The target was a bacterial IS200/IS605 family transposase.

Target sequence: MSQSLARICVHLVFSTKQRQPFLTDRQVRMELHAVLGELCNQLSSPVITVGGVEDHVHIACFLGRTRSVSDLIKELKRESTLWIKNRVSSLSMFEWQTGYAAFSISVQHINGLVEYIRHQEQHHRTESFQTELKRVLDKSQMEYDERFLWD

Starting minibinder: RSAVSLEFALLLYLALEADVLVKPDGEILAEAGGARIRARPNPDDEDVFEIAVESPNGTRRAPATASAEDSLETVRRLIELVQ

Here is the predicted structure of the unmutated complex.
């Protein structure tokens, strides 16, 4: 069960450095997503799902009460970088892009987001990051209600 | 929160390597290179942002219109002005 009384659901997005397709190996990518999910849980930010393609990741989770988005992403990036460099010898130069995008997600819209994240590989070929996330919002017919997201 | 807010937030992240948070009311907060960026959508026109950029050397404000690219260019100009 979620800890919804005290927590905010967030959608976190960050990209490989300059969107280089470091994560083309599907097995490595699936393992990385599992590592990121476990890290979220260890950081008191229960993961809902993790997905992505060759050059970026999407994470849906509940943000821990004692953590900022910035701190959570910093730890996720640091630990996952160590993991991937050890797992794949040819990725010794792996880096995440500096920065991130984070969005607050209402509880009512979590299922639409999860479905989108789970089907990333089937739909991600030709469009920019911005268009991808716009499509998610448009297809799920999500409208953000400021009272739901922060009150 | 409009589609323009989402596109603008992603452009800030990708182009400026910014830390970007989109608040529930549609306000965008971003930090890049020592500057703090705040963009509030105009309540009467969702395609207009009221943008403020702050650094230790000052604060500059401007409206931005039309597209996420025009808004990003406004942010870049304001960053130069507060350097």
């Amino acid at each position: 069960m979620s800890q919804s009384l005290a927590r905010i659901c967030v959608h976190l997005v960050f990209s490989t450095k300059q969107r280089q397709p470091f994560l083309t190996d599907r097995q490595v990518r699936m393992e990385l997503h599992a590592v990121l999910g476990e890290l979220c849980n260890q950081l008191s930010s229960p993961v809902i799902t993790v997905g992505g393609v060759e050059d970026h990741v999407h994470i849906a989770c509940f943000l821990g009460r004692t953590r900022s988005v910035s701190d959570l992403i910093k730890e996720l990036k640091r630990e996952s970088t160590l993991w991937i460099k050890n797992r794949v010898s040819s990725l010794s130069m792996f880096e995440w892009q500096t920065g991130y995008a984070a969005f607050s997600i209402s509880v009512q819209h979590i299922n639409g987001l999860v479905e989108y994240i789970r089907h990333q590989e089937q739909h991600h070929r030709t469009e920019s990051f911005q268009t991808e996330l716009k499509r998610v919002l448009d297809k799920s017919q999500m409208e953000y209600d400021e009272r739901f997201l922060w009150d | 929160r409009s589609a323009v807010s989402l596109e603008f937030a992603l452009l800030l992240y990708l182009a400026l390597e910014a830390d970007v948070l989109v608040k529930p009311d549609g306000e965008i907060l971003a930090e890049a290179g020592g500057a703090r960026i705040r963009a509030r959508p105009n309540p009467d026109d969702e395609d207009v942002f009221e943008i403020a950029v702050e650094s230790p050397n000052g604060t500059r404000r401007a409206p931005a219109t039309a597209s996420a690219e025009d808004s990003l260019e406004t942010v870049r100009r304001l960053i130069e002005l507060v350097q």

All structures and binding effects here were computed, and none was checked by experiment.

Round 1 tried Y13F+V20L on the starting design, the initial baseline. Y13, in the binder's first helix, lay against target F14, S15, Q97 and G99 through A101, and hydrogen-bonded to the S15 backbone. V20, in its first strand, made backbone hydrogen bonds with target Y100 and A102. In predicted binding, the pair was a large step backward, with no reliable bound structure. Losing the hydroxyl or enlarging the strand residue could each have been responsible.

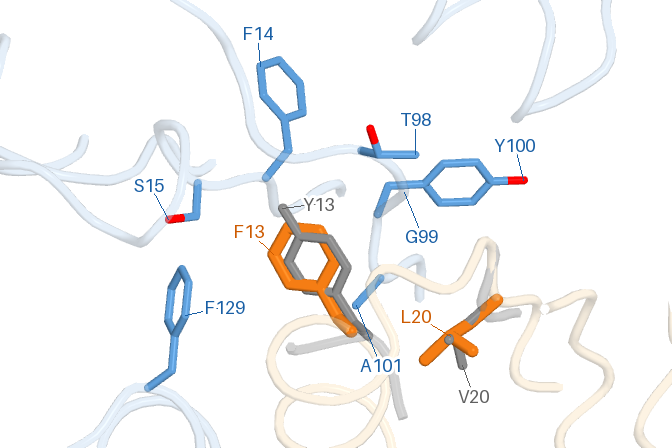
Y13F+V20L overlaid on the baseline pose near target S15, Y100 and A101, with old side chains gray, new ones orange and target residues blue. Each close-up shows one of several predicted models, with close polar atoms joined by dashes; a bond that most other predictions lack is treated as absent in the text.

Round 2 changed only that tyrosine, with Y13W. The variant lost much of its predicted affinity and could not be placed confidently. Tryptophan is aromatic too, but probably was too bulky for the site and could not reproduce the bond to target S15.

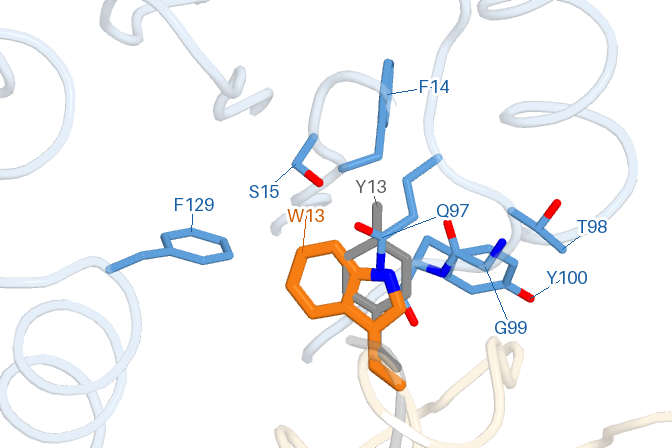
Y13W near target F14, S15, Q97 and Y100.

Round 3 tried L10K+Y13F, removing the hydroxyl again and replacing a helix leucine that rested on target F129, Q130 and L133. Next to the baseline, the variant was predicted to bind far worse, and no convincing complex emerged. Burying a charge in a largely hydrophobic patch may have been costly, though the two changes were not separated.

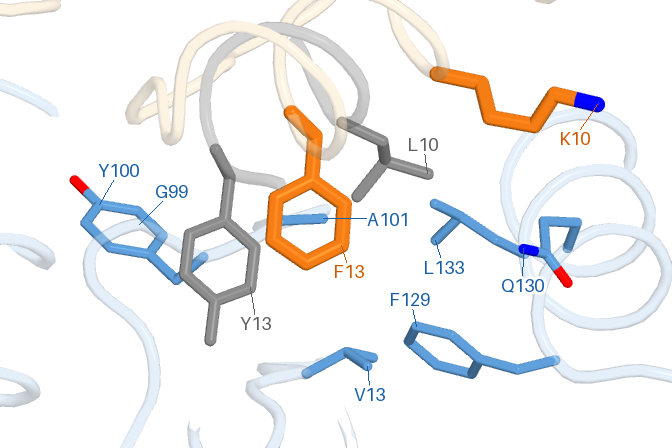
L10K+Y13F near target Y100, F129, Q130 and L133.

Round 4 put an amide against the same patch with L10N. Carrying it, the modeled complex appeared far less stable than the baseline, and its geometry was uncertain. Asparagine is near leucine in size, which suggested that hydrophobicity mattered here.

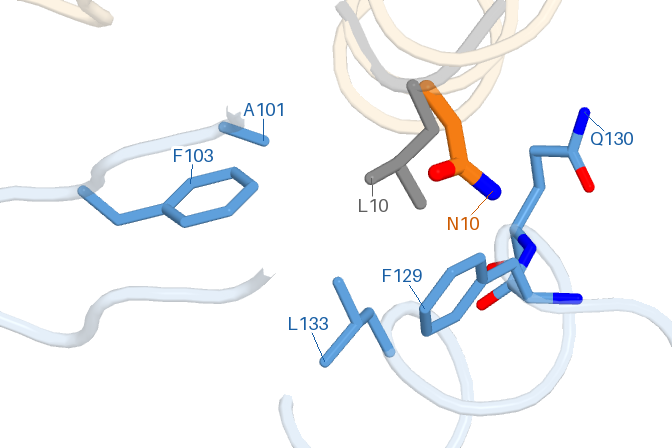
L10N overlaid on the baseline pose near target F103, F129 and L133.

Round 5 was L21V+D25F. The binder's strand residue L21 touched target A102, while its loop residue D25 had no consistent partner. Versus the baseline, the variant was predicted to be about an equally good binder, and it was not kept. Binder V21 only grazed target Y100 and A102, and F25 found no lasting contact. The binder also shifted, drawing its L10 away from target L133. Valine seemed a tolerable substitute, at least in this pairing.

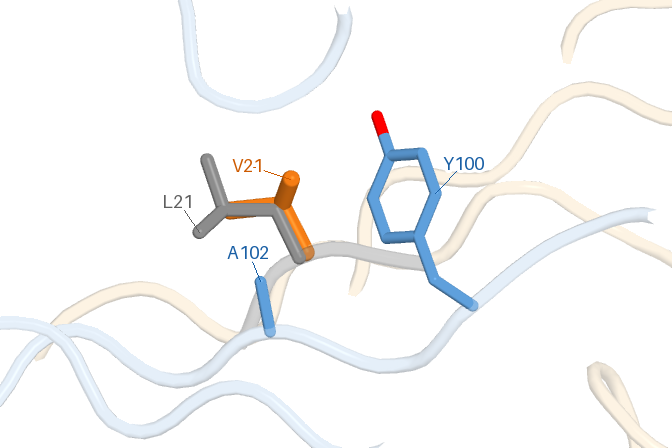
L21V near target Y100 and A102, with the old binder overlaid on the new pose.

Round 6 tried L10S, at the leucine facing target F129, Q130 and L133. For computed binding it was a major setback from the baseline, leaving no trustworthy pose. Like asparagine, small polar serine presumably could not replace leucine's nonpolar surface.

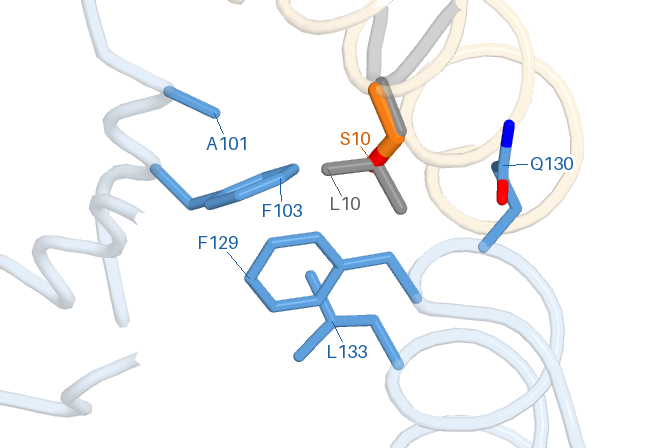
L10S overlaid on the baseline pose near target F129, Q130 and L133.

Round 7 made L14D, at a helix position that leaned on target F129. The variant lost predicted affinity. The aspartate formed a salt bridge with target R19, and the binder moved, bringing its L21 onto target L149 and W150. Binder Y13 gained a hydrogen bond to target S15 but lost its packing against S15 and A101. The new contacts apparently did not repay the lost packing.

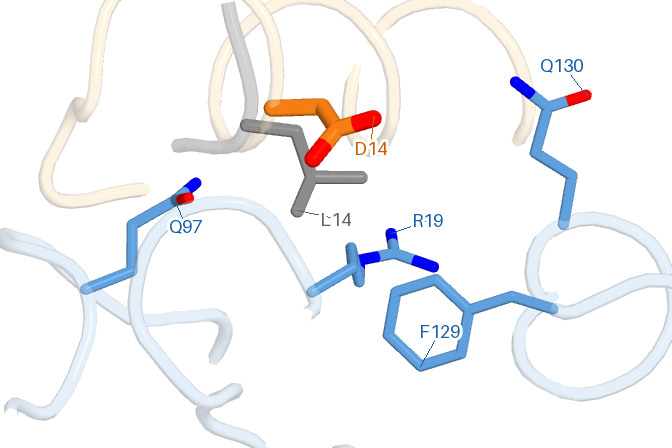
L14D near target R19, Q97 and F129.

Round 8 tried L10F+L21K, replacing the leucines that met the target's F129 patch and A102, respectively. The variant was expected to bind much more weakly than the baseline, and its placement was unresolved. An oversized ring, a charge at a nonpolar contact, or both could have explained it.

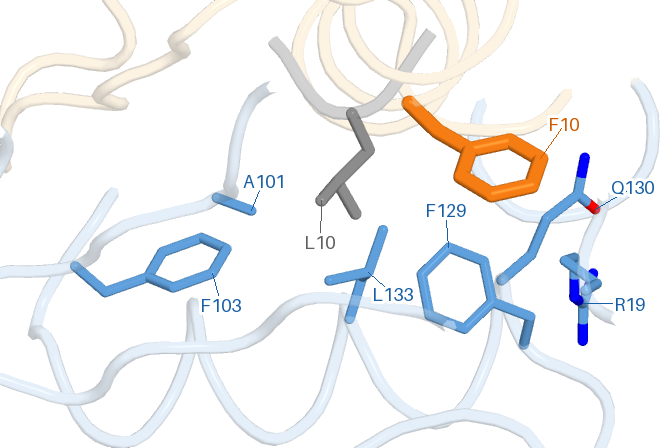
L10F near target F103, F129 and L133.

Round 9 was V22Y. This strand valine paired its backbone with target A102 and set its side chain against F103. With tyrosine there, the modeled complex looked far less stable than the baseline and had no dependable arrangement. The large ring may have kept the two backbones from pairing.

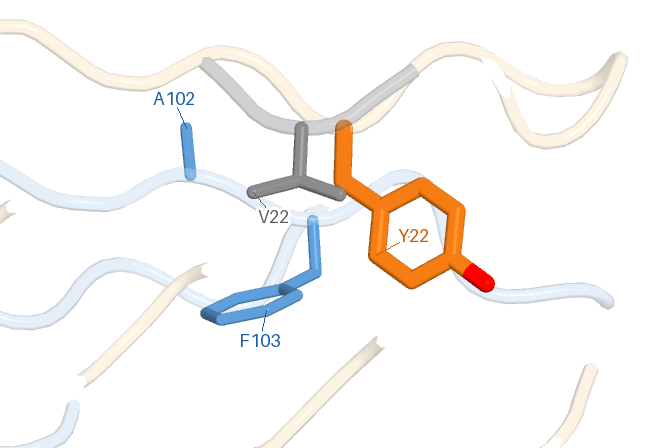
V22Y near target A102 and F103.

Round 10 used L21A to trim the side chain touching target A102. Against the baseline, the variant was predicted to be by far the weaker binder, without a well-defined pose. Together with the valine result, this suggested that the position needed more nonpolar bulk or strand preference than alanine offers.

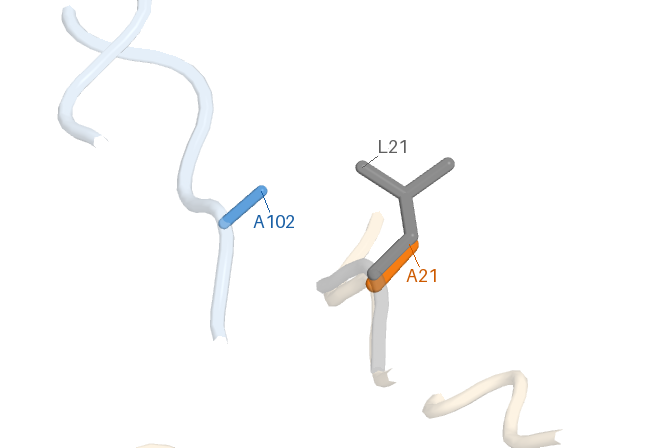
L21A overlaid on the baseline pose beside target A102.

Round 11 tried L14V at the helix contact with target F129. In predicted binding, it was a step backward from the baseline. Valine merely brushed target Q97, the binder shifted, and its Y13 again traded packing on target S15 and A101 for a hydrogen bond to S15. Both replacements at position 14 lost the F129 contact, so leucine's nonpolar reach probably helped seat the helix.

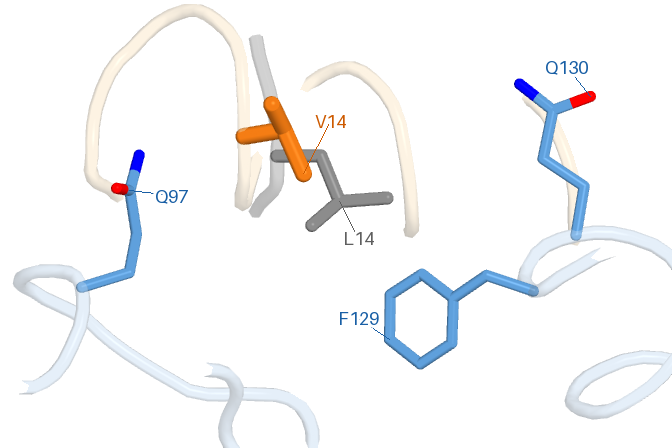
L14V near target Q97, F129 and Q130.

Round 12 made L6D, replacing a helix leucine nestled against target F103, L133 and L137. The variant gained predicted affinity and became the baseline. Of those partners, the aspartate kept only F103. The binder repositioned, so that its R1 reached target F103 and its L10 left target L133 and met V13. Removing leucine may have allowed a better overall seating, though the contacts did not explain why aspartate in particular suited the site.

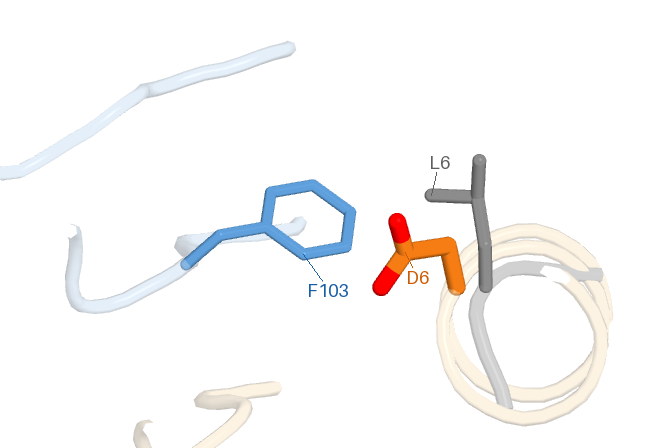
L6D beside target F103, with the old binder overlaid on the new pose.

Round 13 added D19R+V22L to the L6D design. In the binder's strand, D19 lay against target Y100, while V22 touched F103 and now made backbone bonds with both A102 and S104. Next to the baseline, the variant was predicted to bind far worse. The arginine kept the Y100 contact and hydrogen-bonded to target S70, and the leucine retained valine's contacts. Binder Y13 gained a hydrogen bond to target S15 and binder E73 met target M142, but binder E7 came close to the similarly charged target E132. That repulsion or leucine's extra bulk may have hurt, although the contacts gave no clear account of so large a loss.

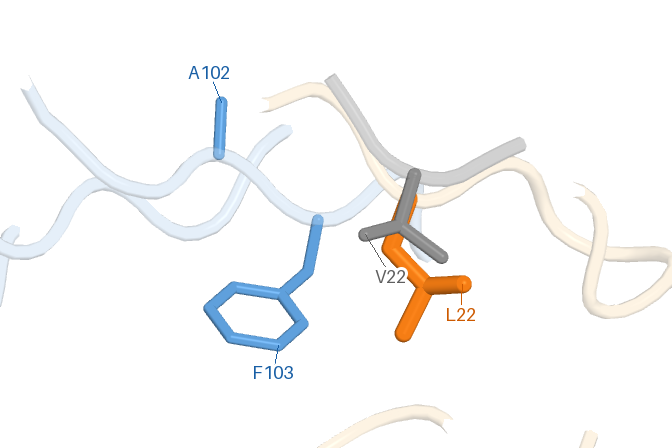
V22L near target A102 and F103.

Round 14 tried D19R+P24Q, also on the L6D design. Binder D19 touched target Y100, and the loop proline touched target S104. Carrying both changes, the modeled complex appeared more stable, and this became the baseline. The arginine again bonded to target S70 while lying against Y100. The glutamine hydrogen-bonded to target S104 and packed along S104, I105 and S106. Longer polar side chains plausibly secured both ends of the strand, though neither change was tested alone. The result also made V22L the likelier culprit in the previous round.

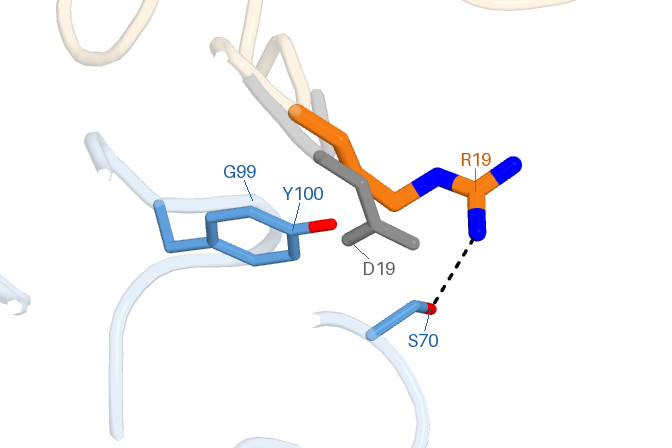
D19R near target S70, G99 and Y100.

Round 15 applied Y13V to this baseline, where the tyrosine still bonded to the target's S15 backbone and filled the site around F14 and Y100. The variant was predicted to be much the weaker binder, and no credible pose was found. Valine presumably offered neither the ring's broad surface nor a substitute for the hydroxyl.

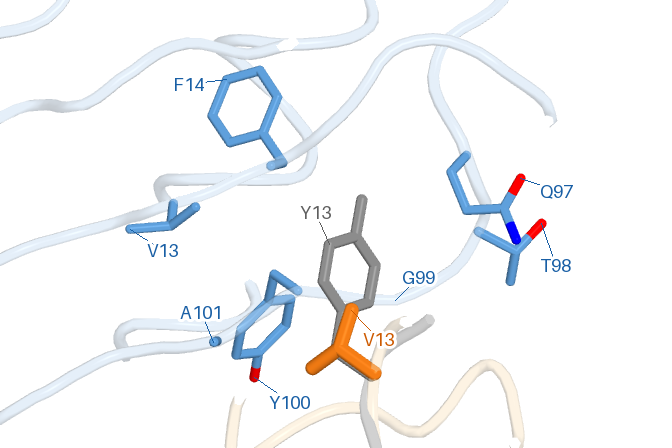
Y13V overlaid on the baseline pose near target F14, Q97 and Y100.

Round 16 tried V22A, shortening the side chain against target F103. In computed binding it fell far behind the baseline, with no reliable placement. Since larger residues had also fared badly there, valine's size and strand-favoring beta branch probably both mattered.

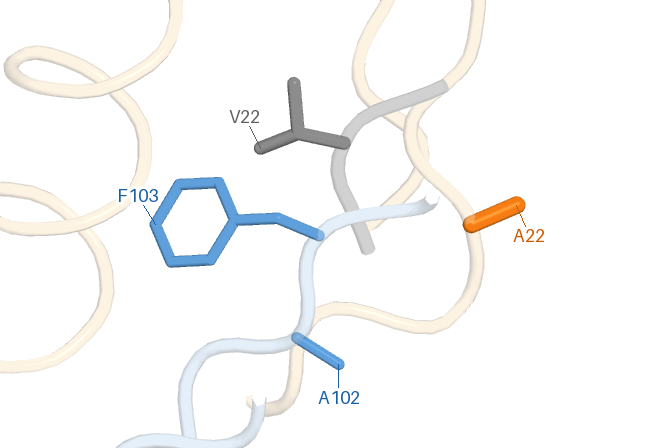
V22A overlaid on the baseline pose near target A102 and F103.

The best design overall carried L6D+D19R+P24Q. It was predicted to bind far better than the start, with a confidently modeled interface.

Final sequence: RSAVSDEFALLLYLALEARVLVKQDGEILAEAGGARIRARPNPDDEDVFEIAVESPNGTRRAPATASAEDSLETVRRLIELVQ

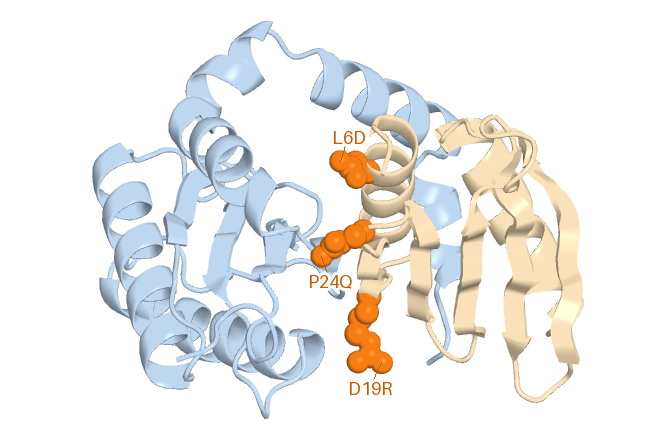
The whole final complex, with the target pale blue, the binder pale orange and the side chains changed by L6D+D19R+P24Q as orange spheres.

The predictions favored a binder whose residues 18 to 22 paired backbones with target Y100, A102 and S104, supported by a helix alongside. In that helix they favored tyrosine at 13, for packing and its bond to target S15, and leucines at 10 and 14. At 6, aspartate outranked leucine despite touching less of the target. Along the binder's strand they favored a branched nonpolar residue at 21 and valine at 22, flanked by arginine at 19 and glutamine at 24, which together added bonds to target S70 and S104. They argued against replacing binder Y13, making position 10 polar, shortening 14, cutting 21 back to alanine or resizing 22.